Binding a peptidyl-prolyl cis-trans isomerase with an antibody Fv

This site on peptidyl-prolyl cis-trans isomerase sets a hydrophobic patch among charged side chains and exposed loop backbone. A binder has to cover the greasy surface while giving nearby polar groups partners to replace the water they lose.

Target sequence: MCIDPTKRYTATMNISHGETVLGDVVIALNAAVAPNTVNNFVSLARYHYYDGLTFHRIIPGFMCQGGDPEGSGRGGPGYRFADELPKQGQYQLGSLAMANAGPDTNGSQFFIISGPSGVGLPPSYSLFGQVVKGMDIIDTIEKAPTGSQDRPNPAVTMNSVVITEHDE

Starting Fv: VH: QVQLVQSGAEVKKPGASVKVSCKASGYTNPLVYMHWVRQAPGQGLEWMGYIVPFSGTAKYNEKFRGKATMTSDTSASTAYMELSSLRSDDTAVYYCARGSSTGAYLHYWGQGTTVTVSS VL: DIVMTQSPSTLSASVGDRVTITCKASQDVDKFFAWYQQKPGKAPKLLISDATSLQSGVPSRFSGSGSGTEFTLTISSLQPDDFATYFCQQLKYLPMTFGQGTKLEIK

Folding the sequences together gives this model.
């Protein structure tokens, strides 16, 4: 485990839509509630795994999904790990949760809840973070034009994901 | 295992409408698409559209926009497709299909619903 | 719409034969591509996703290759269970489109 679960972690995600840099989204990571999930996300971010990856699936009123190195919805880091599930009703606008293919199949893919349909999801997805700054950027990318499989065109890119550890 | 069970065959007159149901059983992932695919007699496969059951968000093949309406009832784990203003060339087998993940590959198929439109 | 053109439309072959079916896309679809098998009166069955990824439970005699605009399905040693119609599909662009089908018949 590369994190200290007694410390606070934030992620700063720089986002572009096509060639236009939209700015930074800042995410508070909840290591106390989802220590293994946050450890995975922080580890991948520190290895630059997410740098240059996309939000390959964006559904208005619902969520923005990304973190797949193949951009296909089927990619991941080559391993799977167990869920750290919330209770019913804990999702809110700006929640970060892990995408999966069933129980205990977490890899690298995650989504950011951008609308009411996402808030109403059953507690089948590990809840591990909350957008604390840049929700206006999430609202902007949610409106991006999409094609097949709800893929944005032009792409919505995570240029970088930078982790900050806080003493508290 | 996911199973998709569709409503039974329908015989309709031109100008009528029909609503085909597709009930999913086994594990379900609310993020996974439900697709509708048609196959006219002796013909190939034609993608009609997909819906995300939980959000109700859908994308249609423009050929079927105005003809087909896809909806879902997540409490019943059931997707629906309604065809309006039926014509004889709407005679086909209509399949629902879905993937095992958020990709759009069609791992699981319903048994098909035959809709026959005759005067 | 992206036109998917399969060749041949009908293929006659014997058990034990190596057969190939090709599918050409009118535009570059990368690896957003699948092969399906359909038997009379049955729903289609997914054989290959992402152009080359064999689905669980599909015999290893099936293989897929290609990317971009040209794709091939190969059956290395034809078995009686393999006589069916085969469809290719692209899913990079809306609408998602299927090839017209290749009917594989016993000689």
């Amino acid at each position: 485990m590369c994190i200290d679960p007694t410390k606070r972690y934030t992620a700063t995600m720089n986002i572009s839509h096509g060639e236009t840099v939209l700015g930074d989204v800042v995410i508070a990571l909840n290591a106390a509630v989802a220590p293994n999930t946050v450890n995975n996300f922080v580890s991948l971010a520190r290895y630059h795994y997410y740098d240059g990856l996309t939000f390959h699936r964006i559904i208005p009123g619902f969520m923005c999904q990304g973190g797949d190195p193949e951009g296909s919805g089927r990619g991941g880091p080559g391993y799977r790990f167990a869920d750290e599930l919330p209770k019913q009703g804990q999702y809110q606008l700006g929640s970060l949760a892990m995408a999966n293919a069933g129980p205990d199949t977490n890899g690298s893919q995650f989504f950011i809840i951008s609308g009411p349909s996402g808030v109403g999801l059953p507690p089948s997805y590990s809840l591990f973070g909350q957008v604390v700054k840049g929700m206006d950027i999430i609202d902007t990318i949610e409106k991006a034009p999409t094609g097949s499989q709800d893929r944005p065109n032009p792409a919505v890119t995570m240029n970088s994901v930078v982790i900050t550890e806080h003493d508290e | 295992q996911v199973q998709l069970v569709q409503s039974g065959a329908e015989v309709k007159k031109p100008g009528a409408s029909v609503k085909v149901s597709c009930k999913a059983s086994g594990y379900t992932n609310p993020l996974v698409y439900m697709h509708w695919v048609r196959q006219a007699p002796g013909q190939g496969l034609e993608w009609m559209g997909y819906i995300v059951p939980f959000s109700g968000t859908a994308k249609y093949n423009e050929k079927f926009r105005g003809k087909a309406t896809m909806t879902s009832d997540t409490s019943a784990s059931t997707a629906y497709m309604e065809l309006s203003s039926l014509r004889s060339d709407d005679t086909a087998v209509y399949y629902c299909a879905r993937g095992s993940s958020t990709g759009a590959y069609l791992h699981y198929w319903g048994q098909g619903t035959t809709v026959t439109v005759s005067s | 719409d992206i036109v998917m053109t399969q060749s041949p439309s009908t293929l006659s072959a014997s058990v034990g034969d190596r057969v190939t079916i090709t599918c050409k896309a009118s535009q570059d679809v990368d690896k957003f591509f699948a092969w399906y098998q359909q038997k009379p009166g049955k729903a289609p069955k997914l054989l290959i996703s992402d152009a080359t990824s064999l689905q669980s439970g599909v015999p290893s005699r099936f293989s897929g290759s290609g990317s971009g605009t040209e794709f091939t399905l190969t059956i290395s040693s034809l078995q009686p269970d393999d006589f069916a119609t085969y469809f290719c599909q692209q899913l990079k662009y809306l609408p998602m489109t299927f090839g017209q089908g290749t009917k594989l018949e016993i000689k």

Every structure and binding outcome here is a prediction from a computed interface, and none is measured. Numbering runs sequentially along each chain. Binder residues are marked heavy or light, and unmarked residues belong to the target. Each step is compared with the baseline, the best design so far.

1. How does affinity compare in a version carrying heavy N29F, heavy T57N and heavy A104S? It is predicted to be lower, so the baseline stays. Heavy N29 hydrogen-bonds to Y125 and the N100 backbone, heavy T57 rests on I59, and heavy A104 lies against Q149, bonding to it through its own backbone. The variant cannot be placed reliably. Phenylalanine cannot supply asparagine's hydrogen bonds, but no single mutation can be blamed.

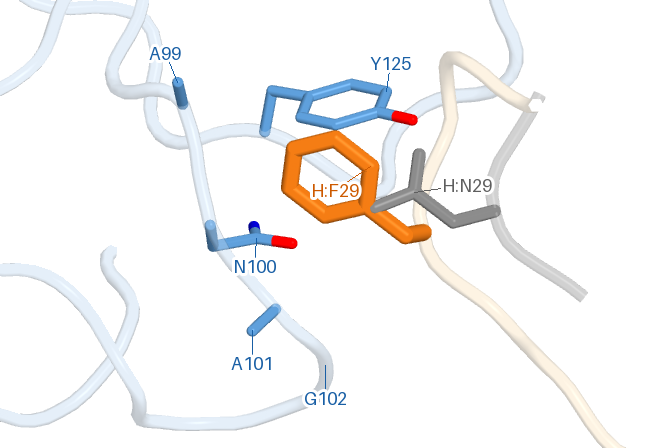
Heavy N29F laid onto the earlier pose near N100 and Y125, with the old side chain gray, the new one orange and target residues blue. The close-ups each come from a single predicted structure, whose polar contacts are dashed; the text follows the consensus of the predictions, so the two can differ.

2. How do heavy Y33L, heavy S101D and light D50W change binding? They erode predicted binding and are dropped. In the baseline, heavy Y33 hydrogen-bonds to R57, D150 and the Q149 backbone, heavy S101 grazes G73 and R74, and light D50 forms a salt bridge with R74. The new arrangement is uncertain, though losing the tyrosine hydroxyl or the carboxylate could explain the result.

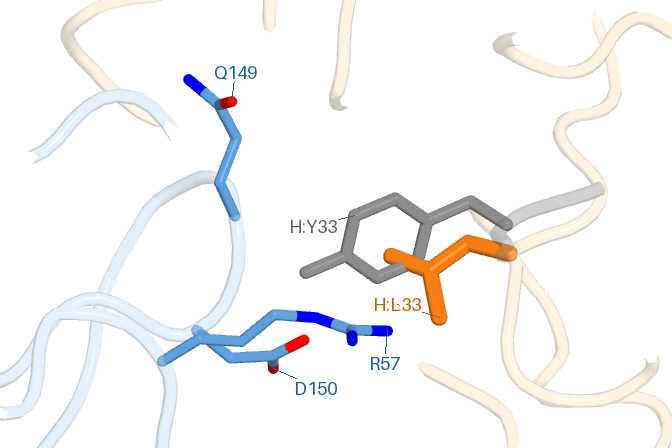
Heavy Y33L laid onto the earlier pose beside R57, Q149 and D150.

3. Does the heavy F54L variant gain or lose affinity? It loses predicted affinity, so phenylalanine stays. The ring lies across S117, G120, L121 and P122. Leucine is also hydrophobic but probably covers this stretch less well, although no dependable structure confirms that.

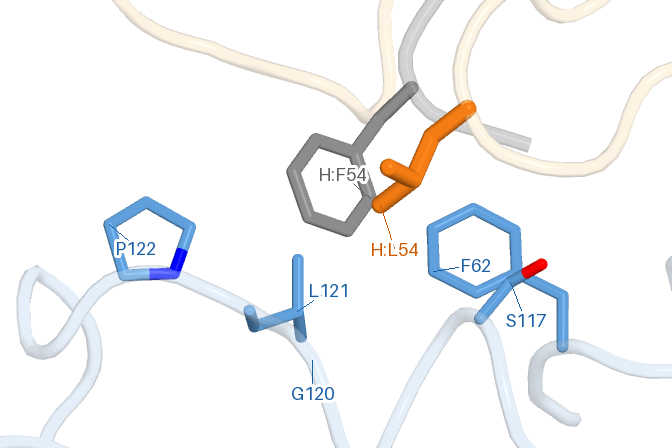
Heavy F54L with F62, S117, G120, L121 and P122.

4. Does heavy T57N alone improve binding, or is it a liability? It improves predicted binding and joins the baseline. Both side chains rest on I59, so the contacts do not explain the gain. The loss in step 1 thus seems to come from the other mutations or their combination with this one.

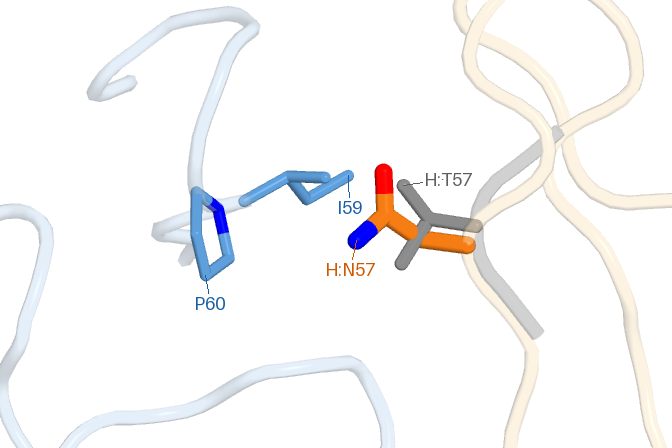
Heavy T57N beside I59 and P60.

5. How do light F32W and light Q55E affect the favourability of binding? It is computed to rise, and both are kept. Light W32 retains phenylalanine's contacts with S72 and R151 and also reaches G71, while light position 55 has no persistent contact before or after. The larger ring is a plausible cause, but it is not tested alone.

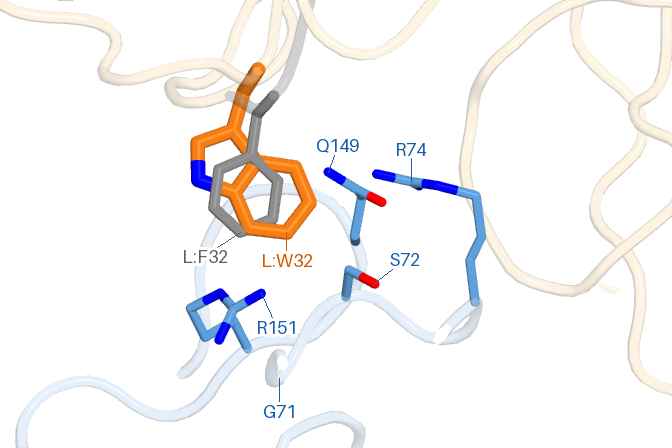
Light F32W among G71, S72, R74, Q149 and R151.

6. How would affinity compare with heavy F54N, heavy N57L and heavy A104Y in place? It is predicted to be far lower, and the baseline stands. Heavy F54 covers F62 and G120 through P122, heavy N57 meets I59 and now hydrogen-bonds to the P60 backbone, and heavy A104 sits against Q149. With no trustworthy pose, lost hydrophobic cover, a lost hydrogen bond and crowding by tyrosine all remain possible.

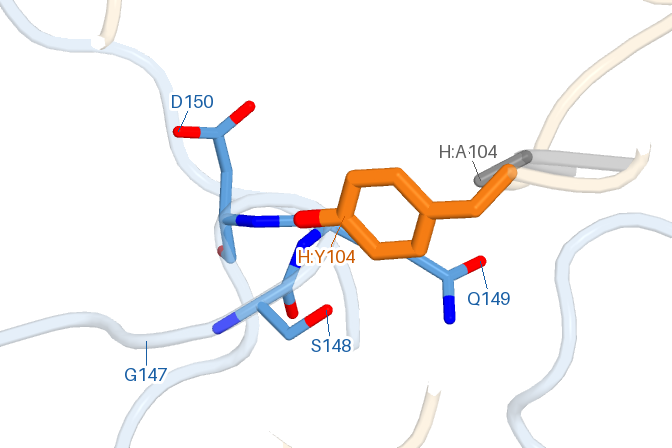
Heavy A104Y laid onto the earlier pose near S148, Q149 and D150.

7. What do heavy T102Y and light D50Y do to binding? They sharply erode it in the model and are discarded. Heavy Y102 keeps threonine's contact with R57 and adds Q65, A99 and a hydrogen bond to the N100 backbone. Light Y50, however, only brushes R74, where aspartate makes a salt bridge. Elsewhere, light W32 gains Q149 and heavy P30 loses P122. The lost charge pair, or strain from added bulk, may outweigh the new contacts.

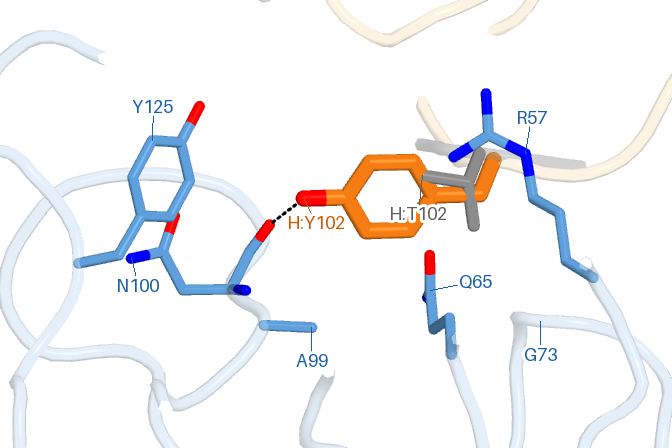
Heavy T102Y with R57, Q65, A99 and N100.

8. Is affinity gained or lost with heavy S55T and light Y93I? It is predicted to fall, so neither is kept. Heavy T55 stays on F62 and adds S117, while light position 93 skims S148 either way. Light K31 gains a hydrogen bond to the E70 backbone, and light L91 settles against Q149. These contacts do not account for the loss.

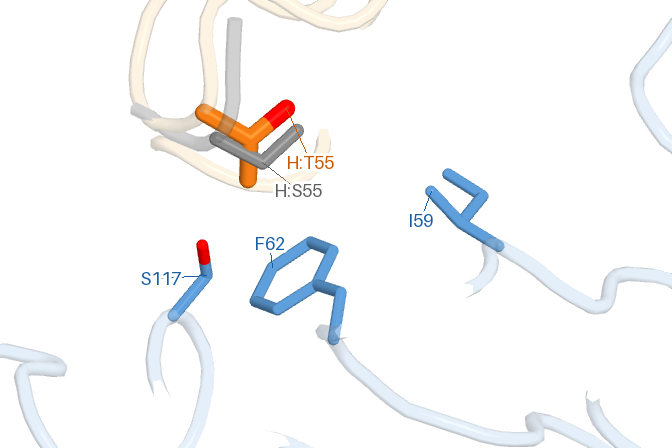
Heavy S55T near I59, F62 and S117.

9. Is light L94N an improvement or a liability? It is a severe predicted liability, and leucine stays. Leucine lies along G147 and S148, whereas asparagine meets only S148. A nonpolar side chain probably suits the surface that glycine leaves open, while an amide gives up water without gaining a hydrogen bond.

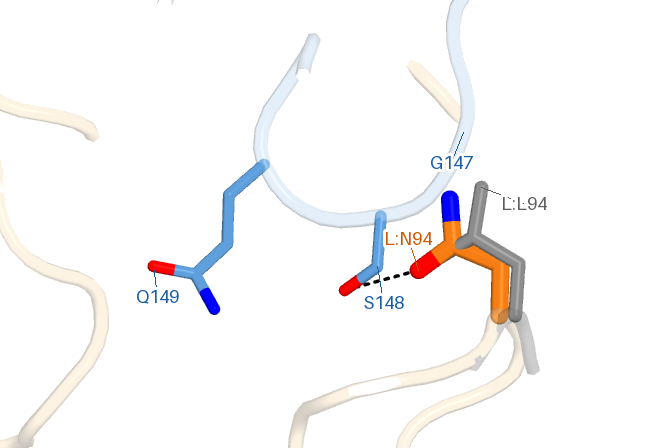
Light L94N beside G147, S148 and Q149.

10. How does heavy Y105W affect the favourability of binding? It is essentially unaffected in the model, so tyrosine stays. Either ring leans on R74, suggesting that an aromatic face suits this arginine and extra size adds little.

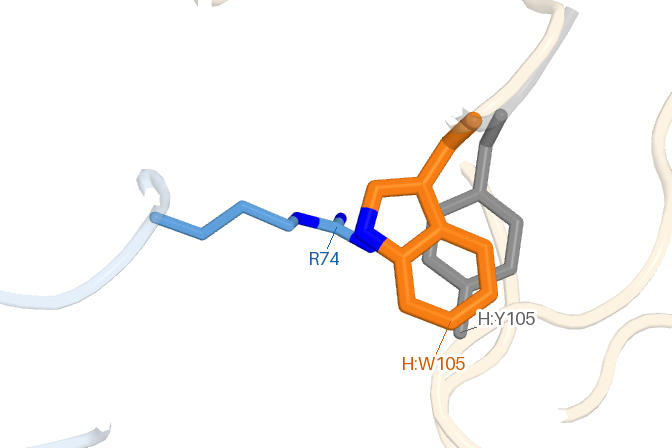
Heavy Y105W next to R74.

11. How does affinity compare when the only difference is heavy L31Q? It is predicted to be far lower, and the mutation is dropped. Leucine nestles among F62, F111 and Y125 while its backbone hydrogen-bonds to R57. The variant's placement is unresolved, but burying a polar amide in this aromatic pocket is probably costly.

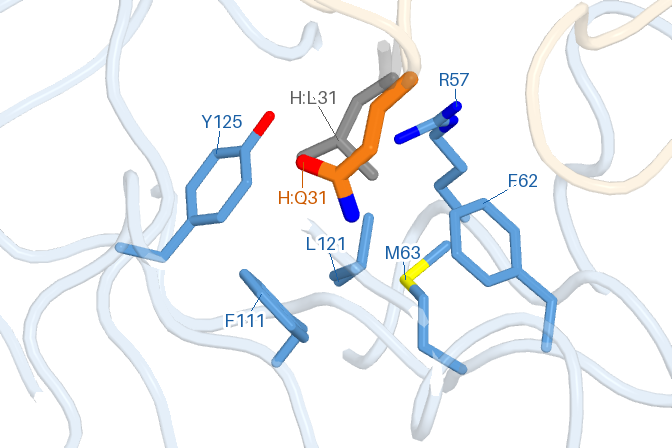
Heavy L31Q with R57, F62, F111 and Y125.

12. How does heavy G103D change binding? It boosts predicted binding and enters the baseline. Glycine only grazes S72 and Q149, whereas aspartate lies against R74 and forms a salt bridge with it. Pairing that positive charge from a little-used position is the likely benefit.

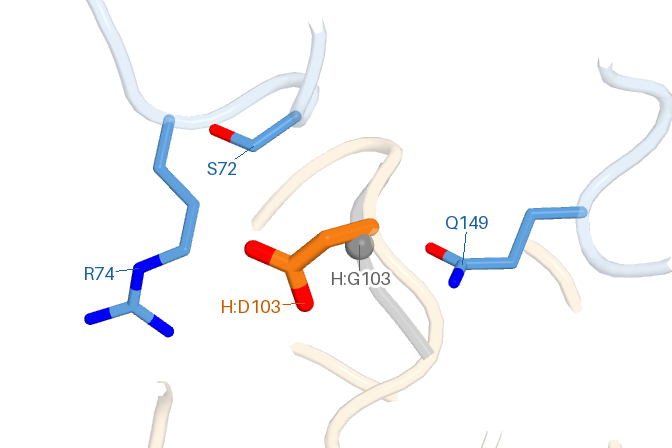
Heavy G103D near S72, R74 and Q149.

13. Does a variant with heavy Y33R, heavy D103E and light L91V gain or lose affinity? It is predicted to lose a great deal, so the baseline holds. Heavy Y33 engages R57, Q149 and D150, heavy D103 pairs with R74, and the light L91 backbone bonds to S148 and Q149. The new contacts are unknown. An arginine beside R57 could be repelled, but the longer acid or branched valine may also fit poorly.

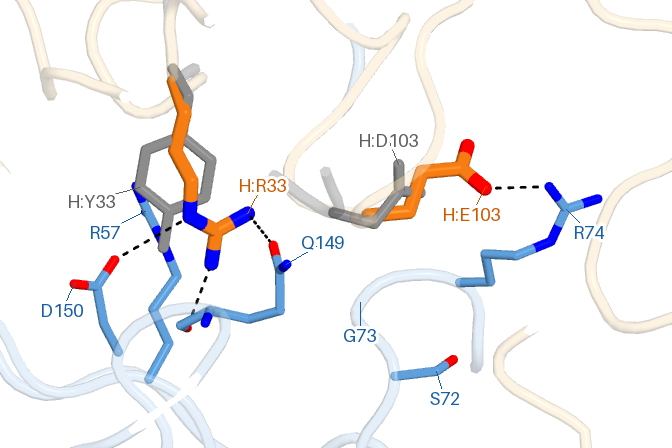
Heavy Y33R and heavy D103E with R57, R74, Q149 and D150.

14. Does heavy S101G help binding or hinder it? It is predicted to be about neutral, and serine stays. Serine's faint contacts with G73, R74 and A101 fade with glycine, so they apparently contribute little here.

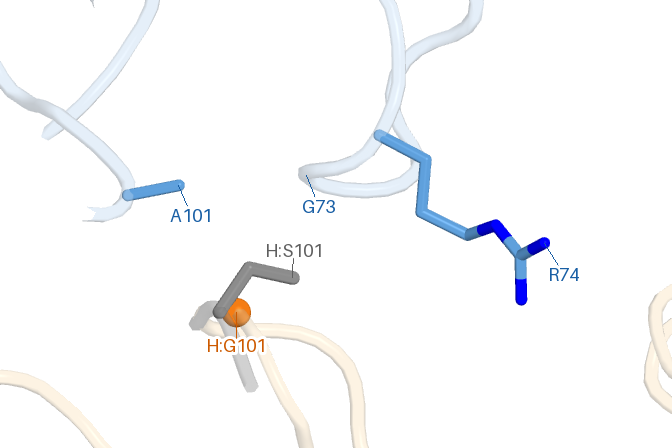
Heavy S101G beside G73, R74 and A101.

15. What happens to the favourability of binding with heavy Y50I? It is computed to drop steeply, so tyrosine is retained. Heavy Y50 lies against Q149 and D150, hydrogen-bonding to their backbones and to the D150 side chain. No reliable pose emerges for isoleucine, which lacks the reach and hydroxyl that this loop seems to need.

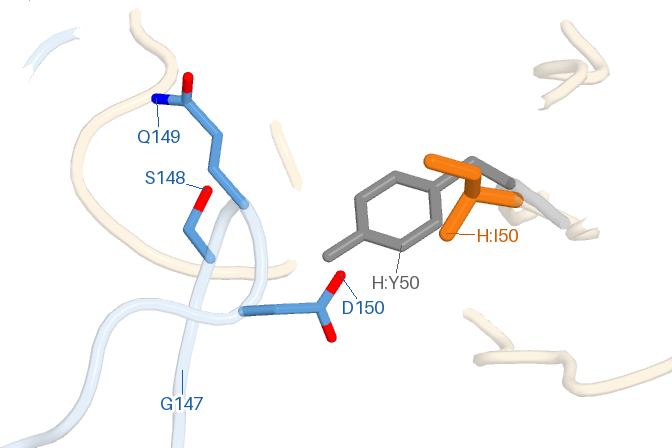
Heavy Y50I laid onto the earlier pose beside S148, Q149 and D150.

16. How would a version with heavy Y27N, heavy P30M and heavy N57F compare in affinity? Its predicted affinity is far higher, and it becomes the baseline. Heavy N27 trades tyrosine's contact with G102 and P103 for a hydrogen bond to the A101 backbone. Heavy M30 stays on L121 and P122, and its backbone bonds to Y125, which proline simply rests against. Heavy F57 gives up the hydrogen bond to P60 but spreads over I59, P60 and D150. Elsewhere, heavy L31 gains A99, heavy F54 gains F62 and heavy S101 bonds to the G73 backbone, while heavy N29 loses its packing against Y125. Broader nonpolar cover and new hydrogen bonds may both help, but the credit cannot be divided.

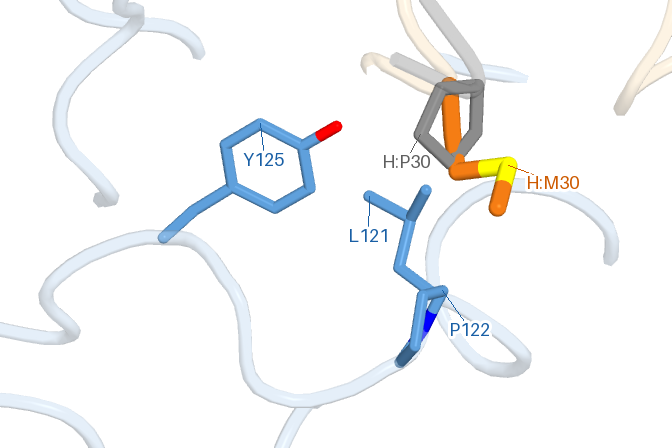
Heavy P30M with L121, P122 and Y125.

The design from step 16 is the best overall, with a confidently modelled interface and far better predicted binding than the start. Relative to the start, it carries heavy Y27N, heavy P30M, heavy T57F, heavy G103D, light F32W and light Q55E.

Final Fv: VH: QVQLVQSGAEVKKPGASVKVSCKASGNTNMLVYMHWVRQAPGQGLEWMGYIVPFSGFAKYNEKFRGKATMTSDTSASTAYMELSSLRSDDTAVYYCARGSSTDAYLHYWGQGTTVTVSS VL: DIVMTQSPSTLSASVGDRVTITCKASQDVDKWFAWYQQKPGKAPKLLISDATSLESGVPSRFSGSGSGTEFTLTISSLQPDDFATYFCQQLKYLPMTFGQGTKLEIK

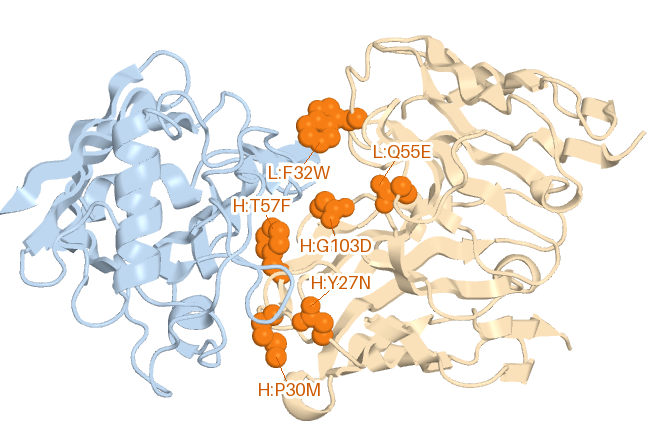
The whole final complex, with the target pale blue, the binder pale orange and side chains that differ from the start as orange spheres.

On the hydrophobic patch, the predictions favour leucine at heavy 31, among F62, F111 and Y125, and phenylalanine at heavy 54, over L121 and P122. Along the loop from G147 to D150, they favour leucine at light 94 and hydrogen-bonding tyrosines at heavy 50 and probably heavy 33, which is only changed alongside other positions. Heavy N27, heavy M30 and heavy F57 are favoured as a set.

Around R74, the models prefer aspartate at heavy 103 and accept tyrosine or tryptophan at heavy 105. Light W32 and light E55 are favoured together. In the final model, light E55 also pairs with R74, while light D50 sits near the like-charged E70, so the value of that aspartate may depend on its surroundings.

The predictions argue against putting amides in place of heavy L31 or light L94, swapping the rings at heavy 50 or heavy 54 for smaller aliphatic side chains, and assuming that extra contacts alone make a better binder.